# Fitting an antibody to a surface of grease and charge

A site that puts oily side chains beside charged ones poses an awkward chemical problem. Nonpolar surface rewards burial, while a charge shut away from water is costly unless it finds a partner. The target here, a polyhydroxyalkanoic acid system protein from Planctomycetia (possibly one domain of it), presented such a mixture.

Target sequence: MIKRYSYQLLTAVADLQTEIYKHTKKPSMPKLLTAVEHSLGKESAKATLSSFMDEALQTYGDSVDDVQSQWNDYELEFSFKAMGMTVSGQLIVADDVVTVNGKIPFALSMFRGKIERTMEDALRKALQ

Starting antibody Fv, heavy and light chains: VH: QVQLQQSGAEVKKPGSSVKVSCKASGGNFVFSGISWVRQAPGQGLEWMGGITILPGTTNYAQKFQGRVTITADESTSTAYMELSSLRSEDTAVYYCAQGFLTPLRLGYWGKGTLVTVSS VL: SYVLTQPPSASGTPGQRVAISCSGSNSNLGRFDIHWYQQLPGAAPKLLIYSNNKRASGVPDRFSGSNSGTSASLAISRLQSEDEADYYCAAEDSSRNILVFGGGTKVTVL

Here is the predicted structure of the unmutated complex.
Amino acid sequence: MIKRYSYQLLTAVADLQTEIYKHTKKPSMPKLLTAVEHSLGKESAKATLSSFMDEALQTYGDSVDDVQSQWNDYELEFSFKAMGMTVSGQLIVADDVVTVNGKIPFALSMFRGKIERTMEDALRKALQ
Amino acid sequence: QVQLQQSGAEVKKPGSSVKVSCKASGGNFVFSGISWVRQAPGQGLEWMGGITILPGTTNYAQKFQGRVTITADESTSTAYMELSSLRSEDTAVYYCAQGFLTPLRLGYWGKGTLVTVSS
Amino acid sequence: SYVLTQPPSASGTPGQRVAISCSGSNSNLGRFDIHWYQQLPGAAPKLLIYSNNKRASGVPDRFSGSNSGTSASLAISRLQSEDEADYYCAAEDSSRNILVFGGGTKVTVL
């Protein structure tokens, strides 16, 4: 009797200590990945997306902190701070597709699919 | 350019409720936060509460907890504020205001909706 | 319930500098991001300064903000007649996801 309960208690304590360790480690930010097909060719798509991004900055620039964006050939690197966390990503322009990859705050991880669909819809409209 | 169009002025009796609408255009509603801020005649600004659209989370000022309900309809890009158990001191202009990913930094404002509560 | 206190009024002549203080219920104002809103007579509020010291789009550089950790301040240099308005500080409490406005300061240009 006493030996059995003591063993079970020691096992439960070890399991609890393991769970405390896991919960004290901050998980990495969830990743986004989406792609939108187009028929513009990469030069026209880049020009269109540059104008789209400029318009977004004009609309939302006062709502976020530390906005940065930089083109390198056909790759746009961007970042900003919102809700105290850095949001960052990369937009890659090819002749027939635009790919977006990025990181979002962990608190929004369950909405990843909705965020991706919303971005896809916005990009499709811009690239039409 | 975000624009916020609010519903028209209302006259209400004490003890009733009012629901004010705020339709957003020109931005992406999914990535927004909406706050409601009121201003009684000759008085300062008072934050009532807000909603962050993507998670759907609402937060209310303690003073209004239990009397205010903030909702949003993504299909119409419209936020709502309902204030119940109206009193004469609830007579004010009610503003909706919008931020990006947060209802706590308000870059775009509606023109306000006058709600008059008279006995 | 956190309270932000502003002077009820401030005044200056054209060309002068006017400063508006914003203090909290306790001395730990540095835990908040402080925003400033301008309200012209008969108009809706307008974001002026955000995140303590950053100017909103289209705001002249004669407007500046600061947060020392115990007090926040809005300064208007080279005061102009169109600066006559009400000014509100606001504390963003990200831990509770709430916003608190100060009582407002009426700036008069003499």

All structures and outcomes below were model predictions, untested by experiment. Each variant was built on and compared with the best design so far, the incumbent. Numbering runs sequentially along each chain, without an antibody scheme.

## 1. Light-chain Ser51Arg

The first swap put a long, positive side chain into CDR-L2. The starting design had no reliable pose, so Ser51 had no known partner. Predicted affinity was lower, and with the variant equally hard to place, no contact could explain why.

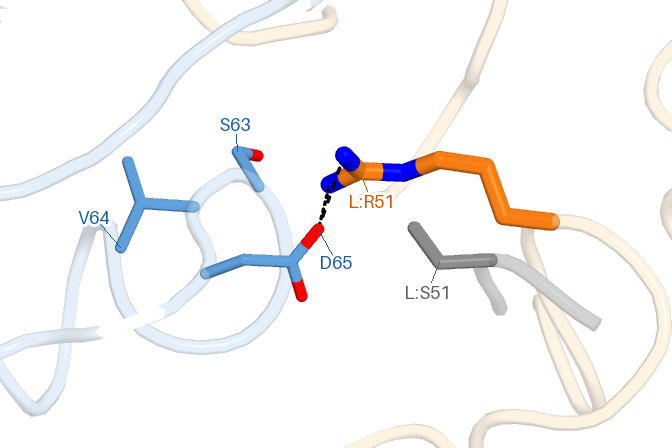
Light-chain Ser51Arg near target Ser63, Val64 and Asp65, with the old side chain gray, the new one orange and target residues blue. Throughout, dashed lines are the polar contacts of just the one model drawn; some don't hold up in repeat predictions, and the text doesn't count them.

## 2. Heavy-chain Tyr108Trp / light-chain Lys54Tyr

This variant enlarged a ring in CDR-H3 and traded a CDR-L2 charge for an aromatic group. Neither original residue had assignable contacts. The pair was predicted to be deleterious. The binding mode remained uncertain, and the two effects could not be separated.

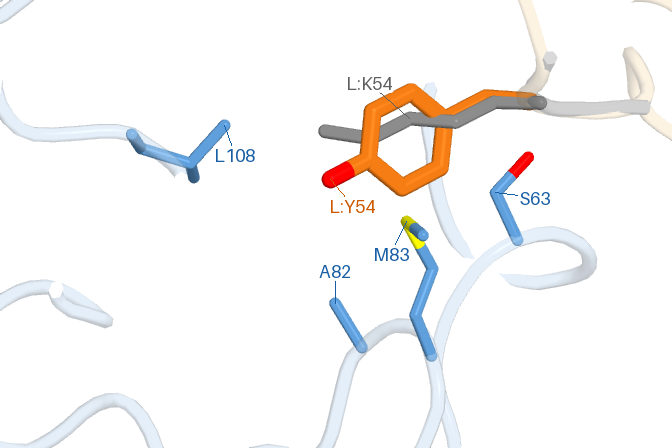
Light-chain Lys54Tyr with target Ser63, Ala82, Met83 and Leu108, the old binder overlaid on the new pose.

## 3. Heavy-chain Leu54Asn

Leu54 in CDR-H2, its partners still unknown, became a polar amide. Computed binding went down. Losing nonpolar surface may have mattered, but there was no trustworthy pose to check that against.

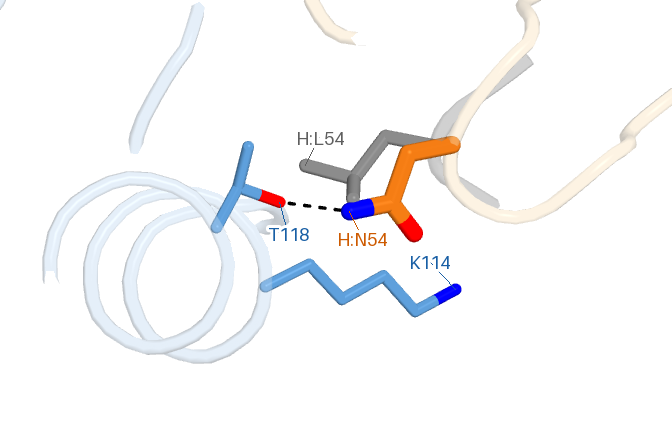
Heavy-chain Leu54Asn with target Lys114 and Thr118, the old binder overlaid on the new pose.

## 4. Heavy-chain Phe100Tyr

One hydroxyl was added to Phe100, a CDR-H3 residue not yet placed against the target. This was predicted to weaken binding. The complex stayed unresolved, leaving the hydroxyl's surroundings unknown.

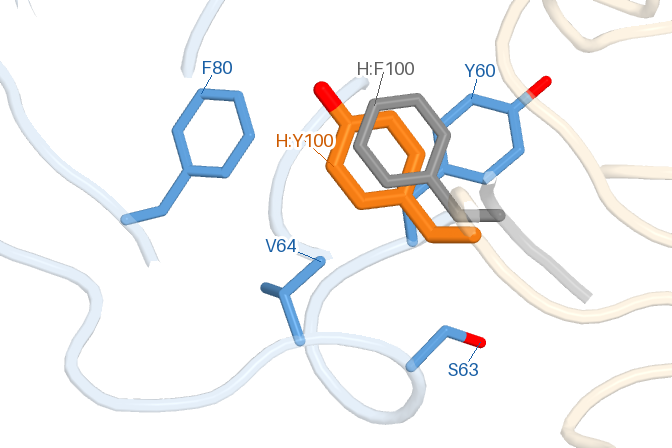
Heavy-chain Phe100Tyr beside target Tyr60, Ser63, Val64 and Phe80.

## 5. Heavy-chain Tyr108Ser / light-chain Tyr50Trp

Two tyrosines without established contacts changed in opposite directions: the CDR-H3 one shrank and the light-chain framework one grew. The combination was predicted to be harmful. No dependable pose emerged, and either swap could have been responsible.

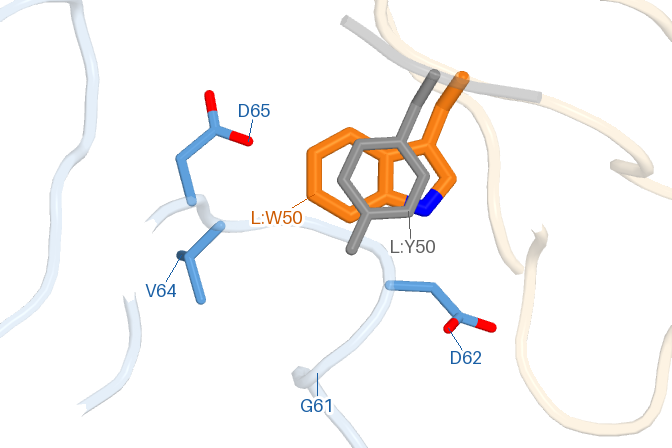
Light-chain Tyr50Trp near target Gly61, Asp62, Val64 and Asp65.

## 6. Heavy-chain Leu101Gly

Glycine stripped the side chain from CDR-H3 Leu101, whose contacts were likewise undetermined. Predicted affinity fell. Glycine both removes packing surface and loosens a backbone, but without a credible pose neither explanation could be preferred.

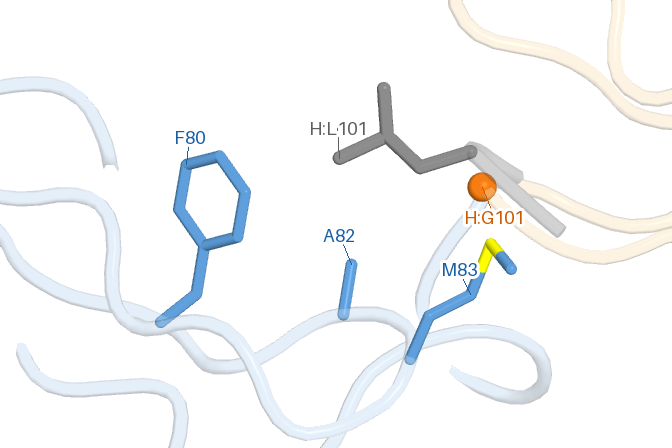
Heavy-chain Leu101Gly with target Phe80, Ala82 and Met83.

## 7. Heavy-chain Asn28Phe

In CDR-H1, a small amide with no identifiable partner gave way to an aromatic ring. The swap was predicted to strengthen binding greatly, and this variant became the incumbent.

The antibody now had a well-defined pose. Phe28 lay against target Ala122, and its backbone hydrogen-bonded to target Tyr60. Since asparagine has the same backbone groups, the ring was the likely difference, covering nonpolar helix surface that an amide would suit poorly.

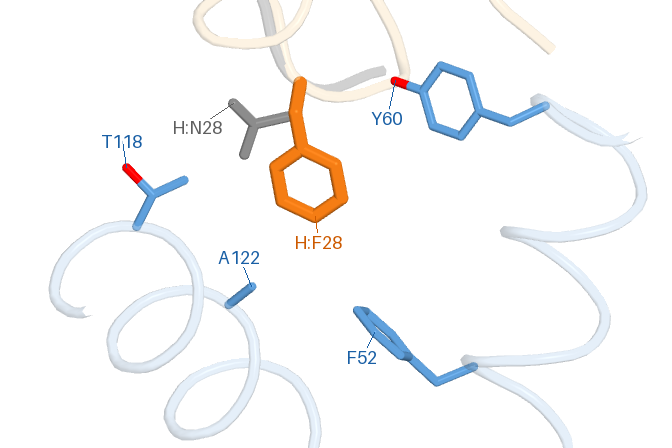
Heavy-chain Asn28Phe with target Phe52, Tyr60, Thr118 and Ala122, the old binder overlaid on the new pose.

## 8. Heavy-chain Leu54Val / Phe100Tyr

In the incumbent, Leu54 rested on target Phe111 and Ile115, while Phe100 nestled among target Tyr60, Ser63, Val64 and Phe80. Shortening the first and hydroxylating the second sent computed binding sharply down.

The pose became uncertain again. Valine may have lacked reach, or the hydroxyl may have been unwelcome in a mostly oily pocket. The latter would fit variant 4, though the pair could not be disentangled here.

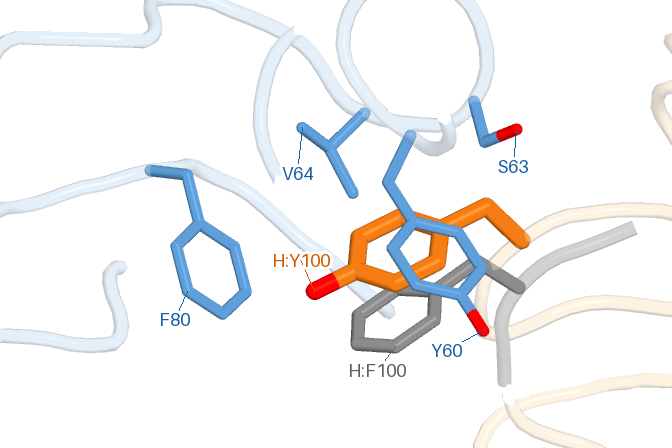
Heavy-chain Phe100Tyr with target Tyr60, Ser63, Val64 and Phe80, the variant overlaid on the earlier pose.

## 9. Heavy-chain Phe28Ile / light-chain Ala56Pro

These swaps replaced the ring that met target Tyr60 and Ala122, and stiffened CDR-L2 where Ala56 grazed target Asp62. Together they were predicted to be strongly deleterious.

Ile28 kept the backbone bond to Tyr60 but lost Ala122, while Pro56 pressed against Asp62. Elsewhere, heavy-chain Arg105 lost its hydrogen bond to target Val64 and salt bridge to target Asp65, and heavy-chain Tyr108 left target Thr59. A poorer fit at position 28, crowding at 56, or both might have disturbed the interface.

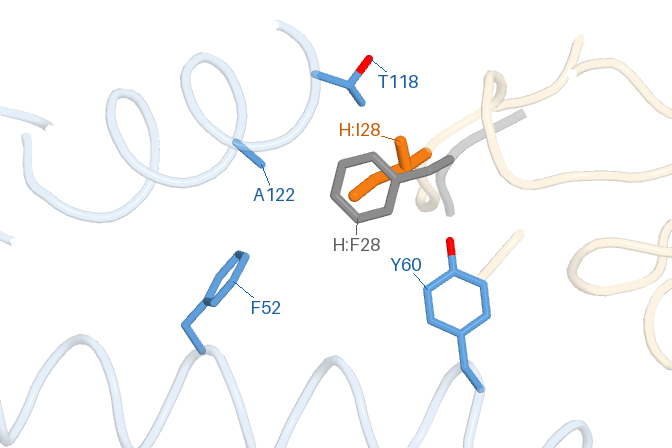
Heavy-chain Phe28Ile with target Phe52, Tyr60, Thr118 and Ala122.

## 10. Heavy-chain Ile53Val

CDR-H2 Ile53, which made no lasting contact with the target, was trimmed by one carbon. The change was predicted to be neutral, and the incumbent stayed. Valine made no lasting contact either, so the missing carbon probably contributed little.

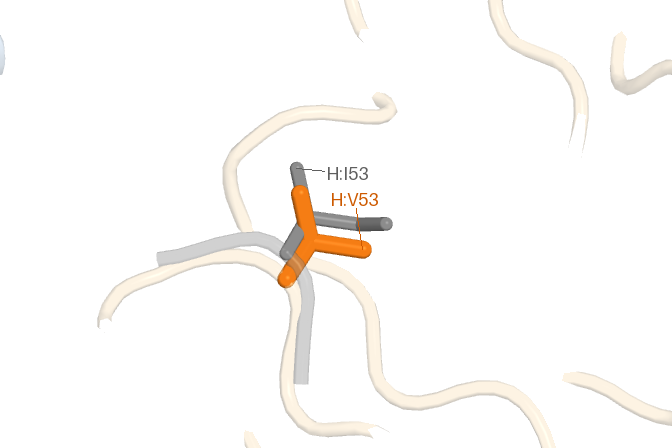
Heavy-chain Ile53Val, with no target residue close enough to draw.

## 11. Heavy-chain Arg105Lys / light-chain Arg55Lys

Two arginines became lysines. Arg105 in CDR-H3 had hydrogen-bonded to the backbone of target Asp62, Ser63 and Val64, leaned on the last two, and formed a salt bridge with target Asp65. Arg55 in CDR-L2 only brushed Asp62. Predicted affinity was lower.

Lys105 retained just the bond to Asp62, which Lys55 still skimmed. The pose shifted: light-chain Tyr50 gained a bond to the Asp62 backbone, but light-chain Ser51 lost its bond to Asp65, and heavy-chain Phe100 and Tyr108 parted from target Phe80 and Thr59, respectively. Arginine's broad guanidinium can reach several acceptors at once, making position 105 the likelier cause, although it was not tested alone.

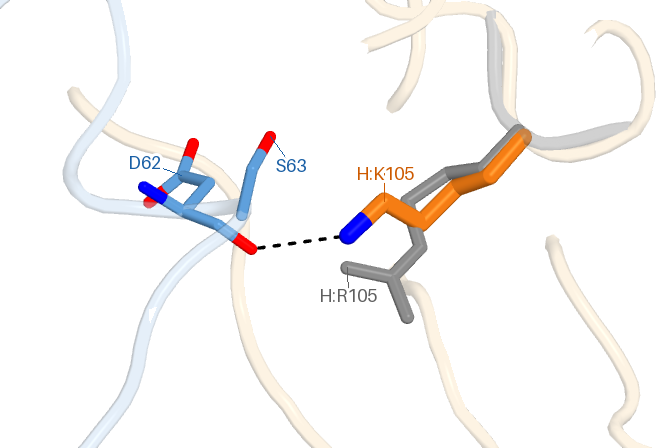
Heavy-chain Arg105Lys with target Asp62 and Ser63, the old binder overlaid on the new pose.

## 12. Heavy-chain Phe100Trp / light-chain Tyr50Phe

The ring lodged among target Tyr60, Ser63, Val64 and Phe80 was enlarged, and Tyr50, which lay against target Asp62, lost its hydroxyl. This was predicted to weaken binding severely, and the antibody could no longer be placed reliably. A pocket too snug for anything beyond phenylalanine would fit all three variants at position 100, but the light-chain swap may also have contributed.

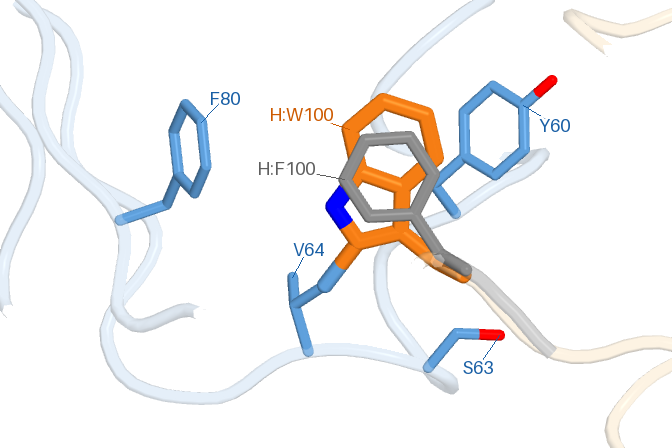
Heavy-chain Phe100Trp beside target Tyr60, Ser63, Val64 and Phe80.

## 13. Light-chain Ala56Asn

Ala56, at the fringe of target Asp62, was exchanged for a larger, polar residue. Computed binding dropped steeply.

Asparagine also made only glancing contact, yet the pose moved. Light-chain Tyr50 gained a bond to the Asp62 backbone, while heavy-chain Arg105 lost its own, along with its packing on target Ser63, and heavy-chain Phe100 lost target Phe80. Local contacts did not explain so large a penalty. Taken with the proline variant, it suggested that this loop position needed alanine's small size or backbone preferences.

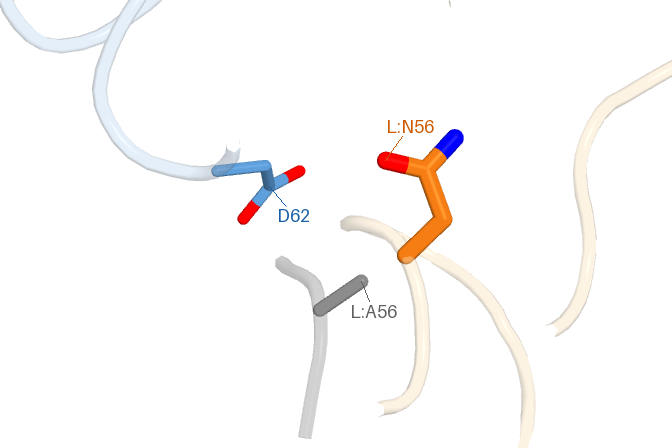
Light-chain Ala56Asn next to target Asp62.

## 14. Heavy-chain Pro55Met

Pro55 in CDR-H2 touched target Phe111. Replacing it with methionine was predicted to be beneficial, and the variant took over as incumbent.

Met55 kept Phe111 and also reached target Leu108. In addition, heavy-chain Leu54 picked up target Lys114 and heavy-chain Phe100 picked up target Ala82. The long, flexible side chain probably covered more of the oily patch, and removing proline may have let the loop settle closer.

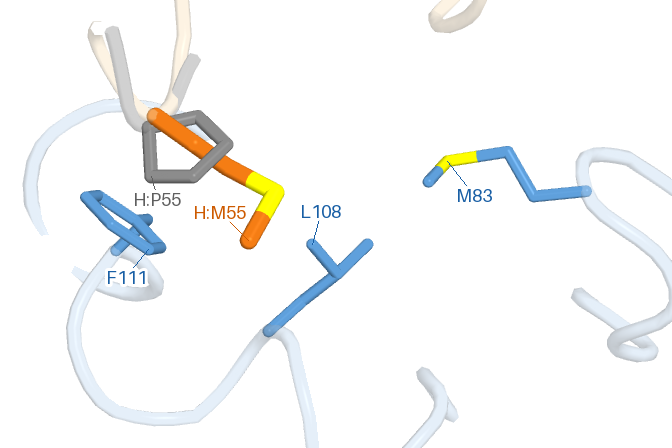
Heavy-chain Pro55Met with target Met83, Leu108 and Phe111.

## 15. Heavy-chain Gly107Arg / light-chain Glu92Asp

A positive side chain entered CDR-H3 while an acid in CDR-L3 was shortened. Neither original residue had a persistent target contact. Predicted affinity was higher, so both swaps were carried forward in a new incumbent.

Arg107 lay along target Asp62 and formed a salt bridge with it, whereas Asp92 stayed out of contact. The new charge pair was the plausible source of the gain, but no variant isolated it.

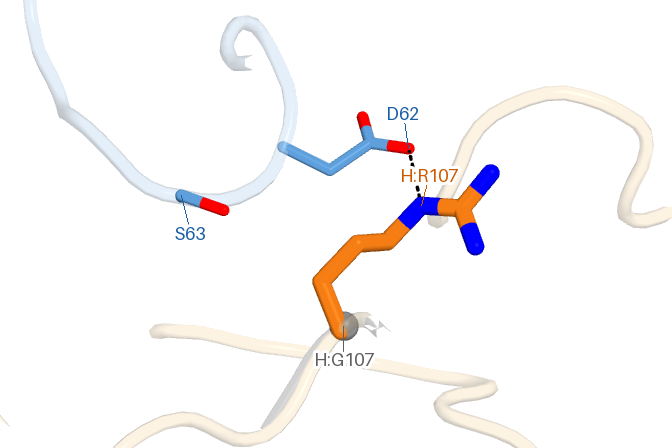
Heavy-chain Gly107Arg with target Asp62 and Ser63.

## 16. Light-chain Lys54Arg

Lys54 in CDR-L2 formed a salt bridge with target Asp65. Arginine in its place was predicted to be harmless but no real help, leaving the incumbent unchanged. Arg54 held no stable contact, which suggested that this bridge was worth little, perhaps because heavy-chain Arg105 already engaged the same acid.

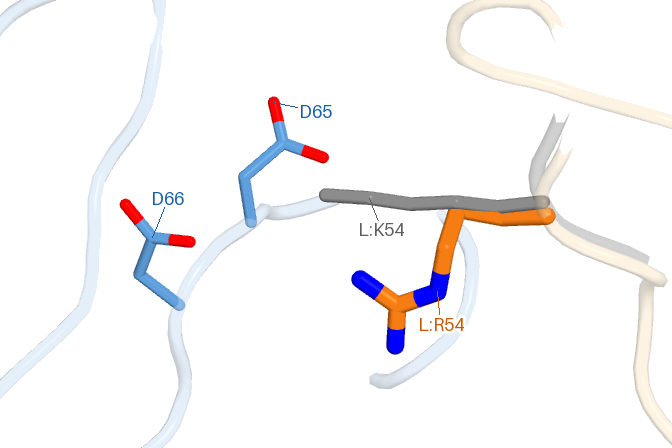
Light-chain Lys54Arg near target Asp65 and Asp66.

## What the target wanted

The best design overall was variant 15, carrying heavy-chain Asn28Phe / Pro55Met / Gly107Arg and light-chain Glu92Asp. Its interface was modelled with confidence, and its predicted binding far exceeded that of the start.

Final sequences: VH: QVQLQQSGAEVKKPGSSVKVSCKASGGFFVFSGISWVRQAPGQGLEWMGGITILMGTTNYAQKFQGRVTITADESTSTAYMELSSLRSEDTAVYYCAQGFLTPLRLRYWGKGTLVTVSS VL: SYVLTQPPSASGTPGQRVAISCSGSNSNLGRFDIHWYQQLPGAAPKLLIYSNNKRASGVPDRFSGSNSGTSASLAISRLQSEDEADYYCAADDSSRNILVFGGGTKVTVL

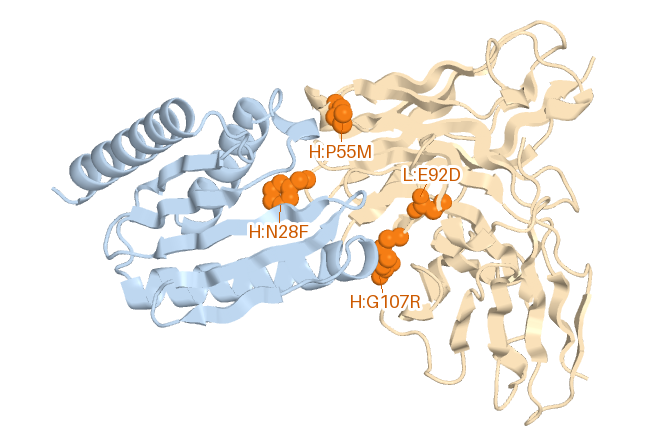
The final complex, with the target pale blue, the binder pale orange and side chains that differ from the start as orange spheres.

The predictions favored well-fitted hydrophobic side chains on the heavy chain. Position 28 did best with an aromatic ring, which finally lay against target Phe52, Tyr60 and Ala122. Leu54 and Met55 covered the patch around target Leu108, Phe111 and Ile115, with Val30 and Phe31 alongside at target Thr118. Phe100 sat among target Tyr60, Val64, Phe80 and Ala82, and Leu101 met target Met83.

For the acidic stretch from target Asp62 to Asp65, the models favored arginines at heavy-chain 105 and 107, gripping both backbone and carboxylates. Light-chain Tyr50, Ser51, Lys54 and Ser57 supported that grip, while heavy-chain Tyr108 held target Thr59 and heavy-chain Glu74 paired with target Lys114.

The predictions argued against smaller or polar replacements for heavy-chain Leu54 and Leu101, bulkier rings at heavy-chain 100, lysine at heavy-chain 105, arginine at light-chain 51, and larger residues at light-chain 56. Several of those warnings rested on paired swaps or uncertain poses, but the last showed that even a residue at the very edge of the interface could matter greatly to computed binding.